Shaping a nanobody against a LysR family regulator

How do you cover a protein surface where greasy side chains sit right beside charged ones? Burying hydrocarbon is favorable, but taking water away from a charge is costly unless a polar partner replaces it. That is the problem our nanobody faces on a LysR family transcriptional regulator from Gammaproteobacteria. Every structure and outcome here is a computed prediction, untested by experiment.

The target sequence: MNLTIRQFRAFLAVADLRSFTAASKYLCITQGAVSGLINEMESQMEVSLFDRTSRVVKLSPDGEKFLPAAMRVVEEFQRAENYARDLKEIKKSLVRVVGAPQPIDRKSV

The starting nanobody: QVQLVESGGGLVQAGDSLRLSCAASGRTSSVYAMAWFRQAPGKEREFVAAIGLILLIEYYADSVRGRFTISKDNAKNTVNLRMNSLKSEDTAIYYCAAGGDSDDNDLYSERAYDYWGQGTQVTVSS

Computed backbone of the complex, before any changes:
């Protein structure tokens, strides 16, 4: 099983917006791409995450059970990305601690 | 089986602010959206604001856009409605609603919501 963050994000968008079209606009990808991400996710899990029998897109029973785990994955992924950005900012701050005697050049003048 | 408890209603002057809170309890794992509706005397109940609990997308009636803010707080399945610049026409009973099992995805419609609170009175004197 090899689920991707893109699949998780597509799942959450369709679950929240209850529309593949609305989810595609939110994610800035085509509706076909959203559908493909969901179909691949369902294929790997061997379950249906959505009940497609009604006019409204809604979670299947398995989709409802999976939702909390999917939300945690996306939340933790976002936290990791935020931490990575903080590491980048820490490196910028450490340049000032090195204590260079002149800002640019010690000898050229 | 979701129970909704509203709080924060009261009597205020026009131009004032209020914050309403709604706490959800029970089988909240299936709740994907929460909303506020209001009913003024002699009128039909009308949509005020909603929030999707997965992506936190906010929805507002035109009459309150820019004045009211719906948000989810740090407590899971608890939402707030901050009401600024209150007008006498905002006087109503405010109801919290939660959507879990409905086949209607129109969050502006009462039909999207399966669970309702008892309501809290907001009175704005001019």
């Amino acid at each position: 099983m090899n689920l991707t963050i893109r699949q998780f994000r597509a799942f959450l968008a369709v679950a929240d917006l209850r529309s593949f079209t609305a989810a595609s606009k939110y994610l800035c990808i085509t509706q076909g791409a959203v559908s493909g991400l969901i179909n691949e996710m369902e294929s790997q899990m061997e379950v249906s995450l959505f009940d497609r029998t009604s006019r409204v897109v809604k979670l299947s029973p398995d989709g409802e059970k999976f939702l909390p785990a999917a939300m945690r994955v996306v939340e933790e992924f976002q936290r990791a990305e935020n931490y990575a950005r903080d590491l980048k900012e820490i490196k910028k701050s450490l340049v000032r601690v090195v204590g260079a005697p002149q800002p640019i050049d010690r000898k050229s003048v | 089986q979701v129970q909704l408890v509203e709080s924060g209603g009261g009597l205020v002057q026009a131009g004032d602010s209020l914050r309403l809170s709604c706490a959800a309890s029970g089988r909240t794992s299936s709740v994907y959206a929460m909303a506020w509706f209001r009913q003024a005397p002699g009128k039909e109940r009308e949509f005020v604001a909603a929030i999707g609990l997965i992506l936190l997308i906010e929805y507002y009636a035109d009459s309150v856009r820019g004045r009211f803010t719906i948000s989810k707080d740090n407590a899971k399945n608890t939402v707030n409605l901050r009401m600024n610049s209150l007008k006498s026409e905002d006087t109503a009973i405010y109801y919290c609603a939660a959507g879990g099992d409905s086949d209607d995805n129109d969050l502006y419609s009462e039909r999207a919501y399966d669970y309702w609170g008892q309501g809290t009175q907001v009175t704005v004197s001019s």

Residues are numbered sequentially along each chain, not by an antibody scheme. At the outset, the binder's CDR2 loop lies against target helices bearing Leu12, Asp16, Leu17, Tyr26 and Leu67, while CDR3 meets the target's loop residues Arg18, Val56 and Lys58. All mutations are in the binder, and each design is compared with the parent sequence, the best so far.

We begin in CDR2 with Ile57 to Asp, which ranks far lower. The isoleucine rests against target Leu17 and Tyr26, and with aspartate there is no reliable model of the complex. A charge is probably unwelcome beside those largely nonpolar side chains.

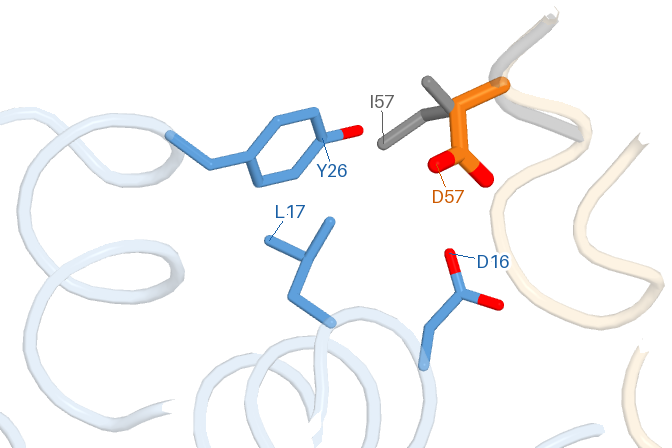
Ile57 to Asp on the earlier pose, with the old side chain gray, the new one orange, and target Asp16, Leu17 and Tyr26 blue. Only one of the repeated predictions is pictured each time, with dashes for its possible hydrogen bonds; the discussion ignores those that don't recur across predictions.

Ser30 to His, in CDR1, is predicted to be helpful and joins the parent sequence. Serine has no steady partner, while histidine just grazes target Glu64. Some packing against target Leu17 and Arg18 is lost elsewhere, so the contacts do not readily explain the gain.

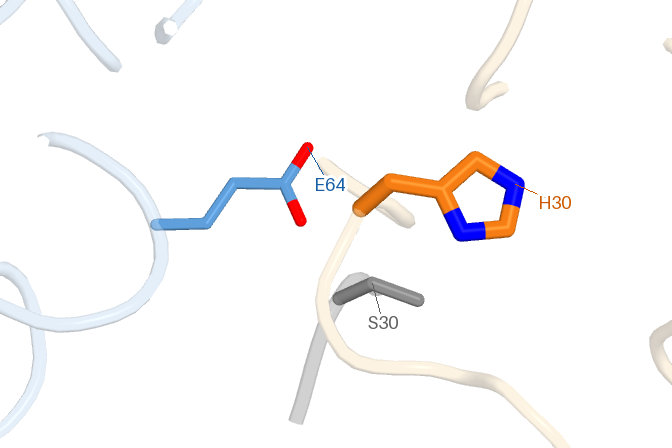
Ser30 to His, with target Glu64.

In CDR3, Asp101 to Ser sharply reduces predicted binding. A backbone hydrogen bond to target Lys58 gives way to glancing contacts, and the binder shifts. Its Tyr32 lets go of target Arg18, and its Ile54 loses a hydrogen bond to target Asp16, suggesting that the aspartate helps position the whole interface.

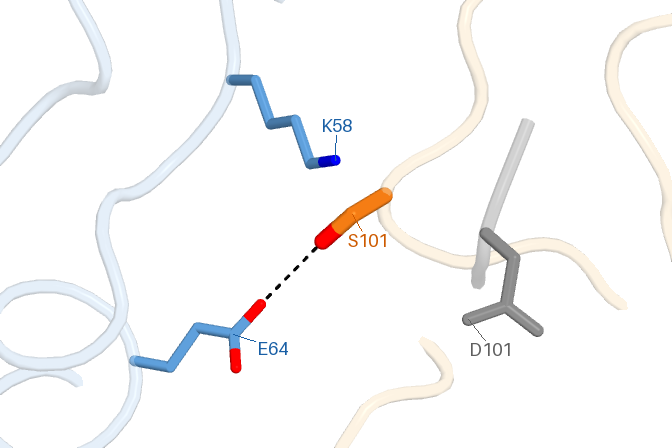
Asp101 to Ser on the new pose, with target Lys58 and Glu64.

Ile54 to Pro, in CDR2, is predicted to be very harmful. Isoleucine nestles among target Leu12, Ala15, Asp16 and Leu67 and makes a backbone hydrogen bond to Asp16. The proline design cannot be placed with confidence, perhaps because proline lacks an amide hydrogen and constrains the loop.

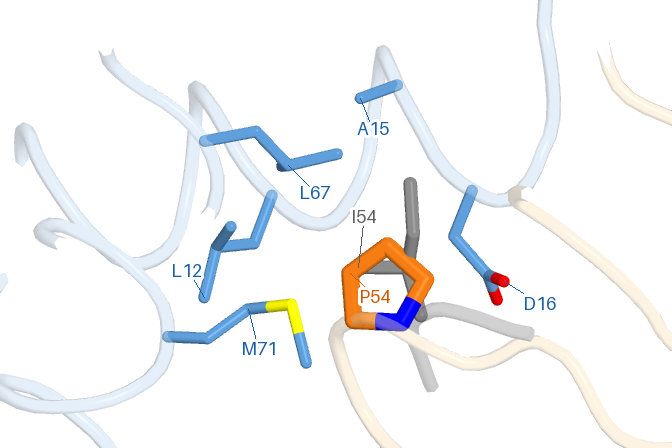
Ile54 to Pro, with target Leu12, Ala15, Asp16, Leu67 and Met71.

With Ile54 to Arg, the design ranks far lower, and no convincing complex emerges. Arginine keeps the amide hydrogen, but presumably brings a long, charged side chain into the mostly nonpolar patch that isoleucine occupies.

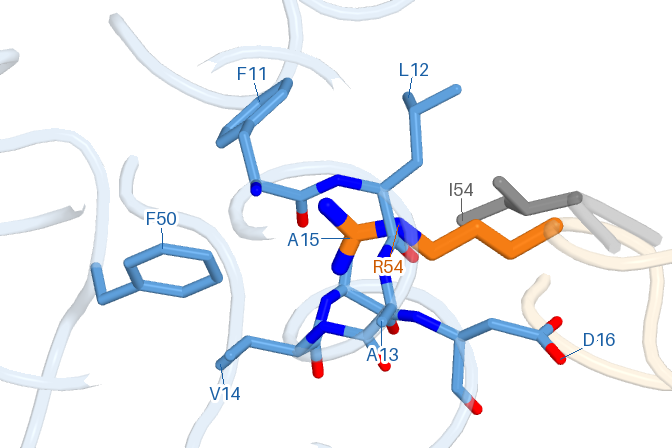
Ile54 to Arg on the earlier pose, with target Phe11 through Asp16 and Phe50.

Back in CDR1, Ser29 to Pro greatly reduces predicted binding. The position itself loses only a faint contact with target Glu64. But binder Tyr32 leaves target Arg18 for Leu67, and binder Asp101 trades its bond to target Lys58 for a salt bridge with Arg18. The damage may lie in this rearrangement.

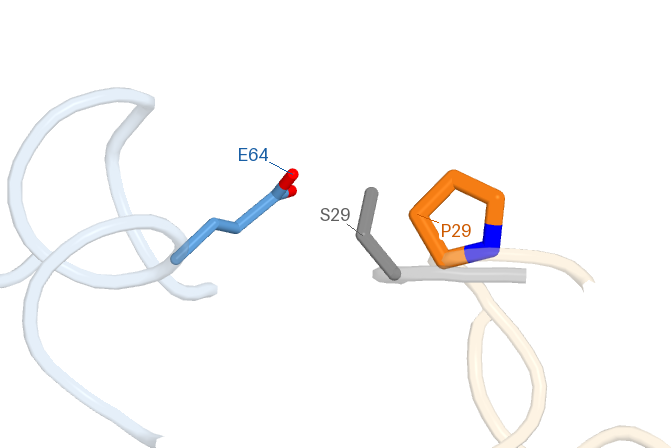
Ser29 to Pro, with target Glu64.

The next design pairs Tyr59 to Met in CDR2 with Asp103 to Leu in CDR3, and ranks much lower. In a shifted pose, methionine and other binder residues gain packing against target Leu17. However, the salt bridge from Asp103 to target Lys58 disappears, along with CDR3 backbone hydrogen bonds, and the new leucine only skims target Arg55. We cannot assign the loss to either mutation alone.

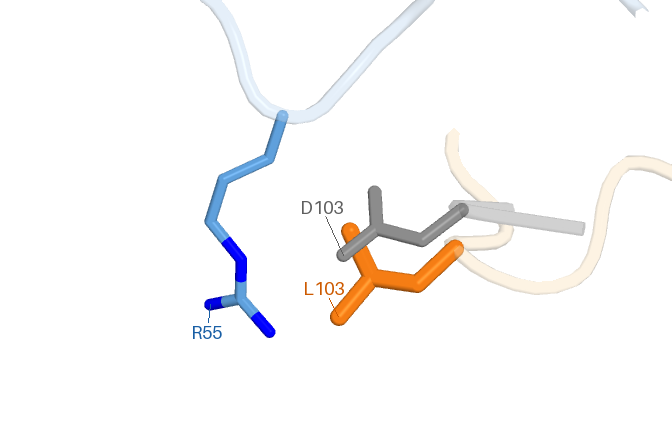
Asp103 to Leu on the new pose, with target Arg55.

Asp103 to Ala, by itself, is predicted to be strongly harmful. Alanine hardly reaches target Val56 and cannot form the salt bridge to Lys58, and binder Asp101 also loses its bond to that lysine. This suggests that the charge pair anchors CDR3.

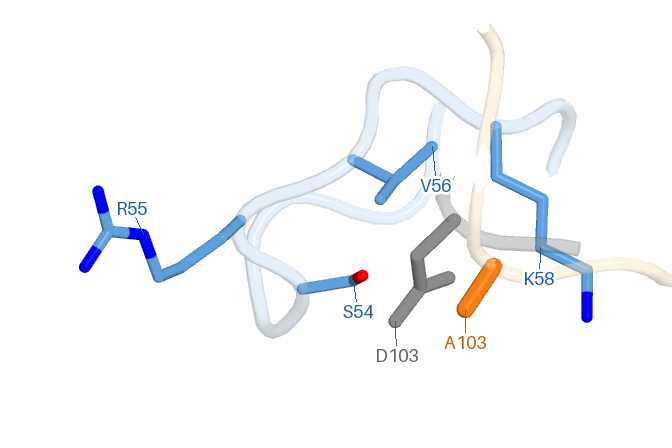
Asp103 to Ala, with target Ser54, Arg55, Val56 and Lys58.

Now take Ile54 to Tyr, which leaves predicted binding essentially unchanged. Tyrosine keeps the backbone bond to target Asp16 and gives up Leu12 while reaching Leu59 and Met71. The patch apparently accepts a larger side chain if its shape suits. The parent sequence keeps isoleucine.

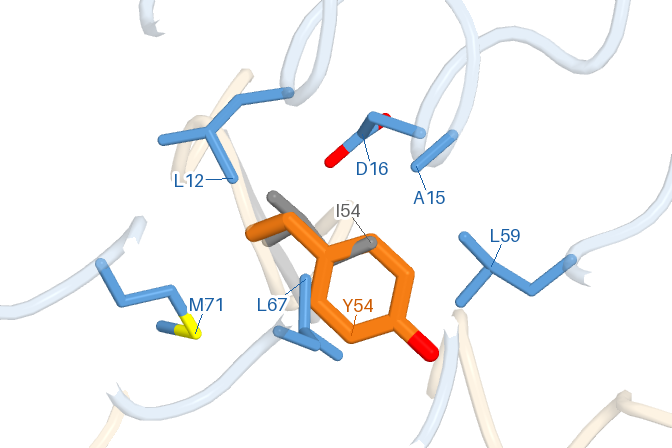
Ile54 to Tyr, with target Leu12, Ala15, Asp16, Leu59, Leu67 and Met71.

Asp104 to Glu, in CDR3, ranks higher and is carried forward. Both residues are acidic, and both make a backbone hydrogen bond to target Arg18. The contacts leave the benefit of the extra methylene unexplained.

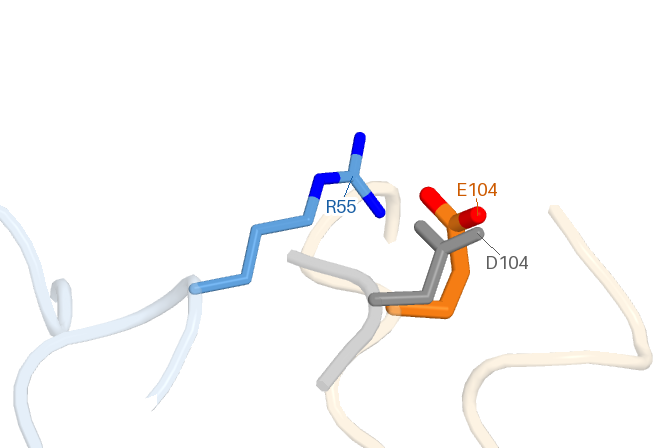
Asp104 to Glu, with target Arg55.

For Ile54 to Leu, predicted binding is greatly reduced, with no dependable placement on the target. These isomers are similarly hydrophobic, so the fit among target Leu12, Ala15 and Leu67 probably depends on shape. Branching at the beta carbon cannot be the whole story, since tyrosine lacks it too.

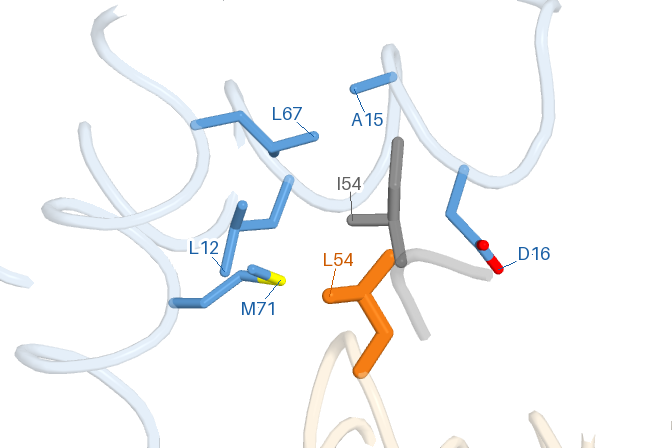
Ile54 to Leu, with target Leu12, Ala15, Asp16, Leu67 and Met71.

In CDR1, Tyr32 to Leu ranks far below the parent sequence. Tyrosine both lies against target Arg18 and hydrogen bonds to it, whereas leucine merely brushes target Asp16, Leu59 and Leu67. A ring bearing a hydroxyl likely suits arginine's flat, polar end better than an aliphatic chain does.

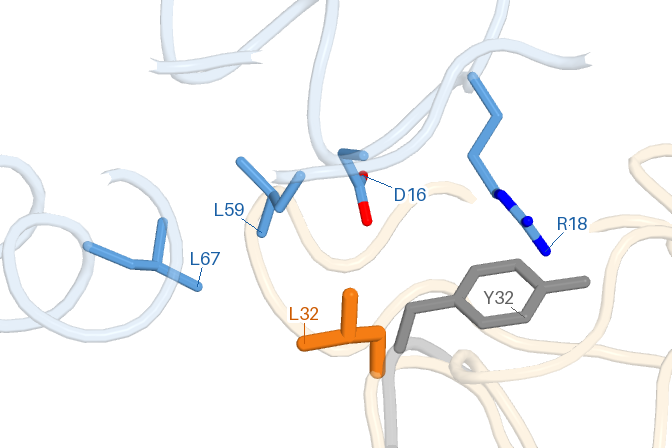
Tyr32 to Leu, with target Asp16, Arg18, Leu59 and Leu67.

Asn105 to Asp, in CDR3, is predicted to be very harmful, leaving the binder's position uncertain. Asparagine hydrogen bonds to target Arg18 and to the backbone of Leu17, and sits against Arg18 and Val56. An acid near arginine sounds attractive, but the aspartate side chain cannot donate a hydrogen bond, which may be what this spot requires.

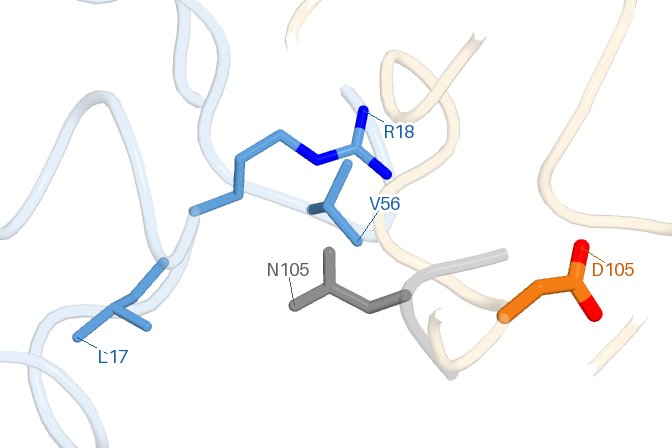
Asn105 to Asp on the earlier pose, with target Leu17, Arg18 and Val56.

Together, Gly52 to Leu in CDR2 and Gly99 to Ala in CDR3 improve predicted binding, and both enter the parent sequence. Where glycine scarcely meets target Asp16, Leu52 presses against both Asp16 and Leu17. Position 99 has no steady target contact before or after. Binder Ser29 gains a hydrogen bond to target Glu64, while binder Leu55 loses target Leu12. Leucine may fill a gap and alanine may steady its loop, but their contributions are not separated.

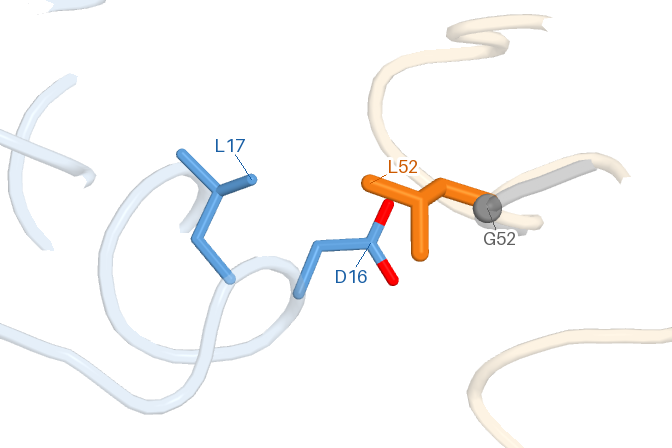
Gly52 to Leu on the new pose, with target Asp16 and Leu17.

Combining Tyr59 to Trp with Asn105 to Tyr gives a design that ranks far lower and has no trustworthy pose. Tyr59 has only a light contact with target Leu17 to lose, while Asn105 has its hydrogen bonds. Losing those is a plausible cause, though either larger ring could crowd the interface.

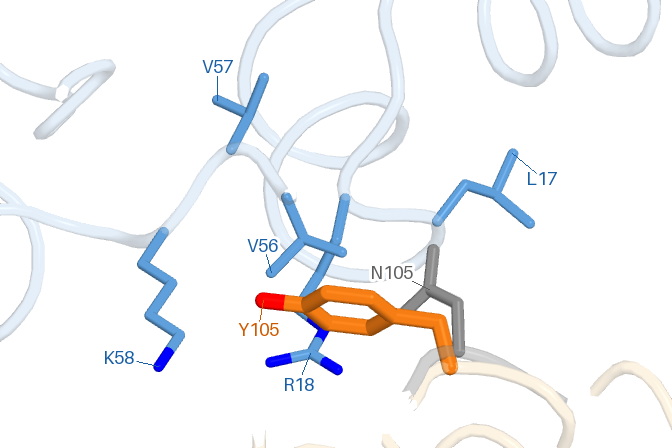
Asn105 to Tyr on the earlier pose, with target Leu17, Arg18 and Val56 through Lys58.

Leu53 to Tyr, in CDR2, reduces predicted binding. Either residue makes only marginal contact with target Asp16, and binder Tyr32 gains packing there, so the contacts offer no clear reason.

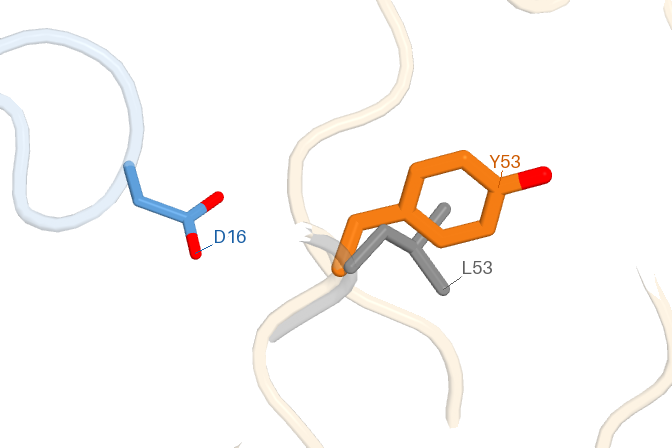
Leu53 to Tyr, with target Asp16.

The best design overall therefore carries Ser30 to His, Gly52 to Leu, Gly99 to Ala and Asp104 to Glu. It ranks far higher than the start, and its interface is predicted with confidence.

The final nanobody: QVQLVESGGGLVQAGDSLRLSCAASGRTSHVYAMAWFRQAPGKEREFVAAILLILLIEYYADSVRGRFTISKDNAKNTVNLRMNSLKSEDTAIYYCAAAGDSDENDLYSERAYDYWGQGTQVTVSS

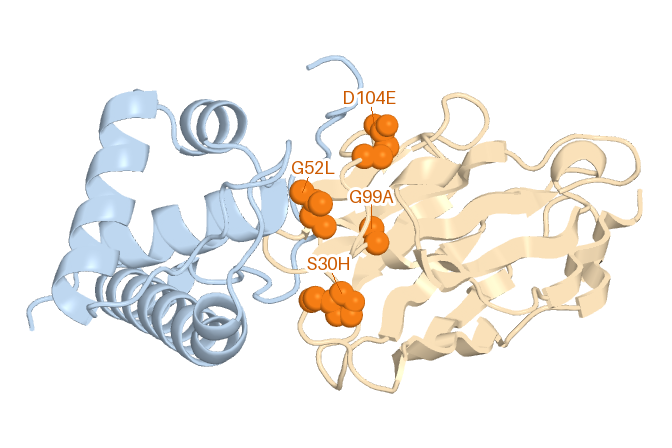
The final complex, with the target pale blue, the binder pale orange, and side chains that differ from the start as orange spheres.

So what does this target want? Against its helices, the predictions favor nonpolar CDR2 side chains: Leu52, Ile54, Leu55 and Ile57. Shape seems to matter at binder position 54, where tyrosine is predicted to be harmless but leucine is not. Around target Arg18 and Lys58, they favor specific polar partners on the binder: the ring and hydroxyl of Tyr32, the acids Asp101 and Asp103, glutamate over aspartate at 104, and the amide of Asn105. They argue against aspartate at 57, arginine at 54, proline at 29 or 54, tyrosine at 53, and trading those polar partners for hydrocarbon.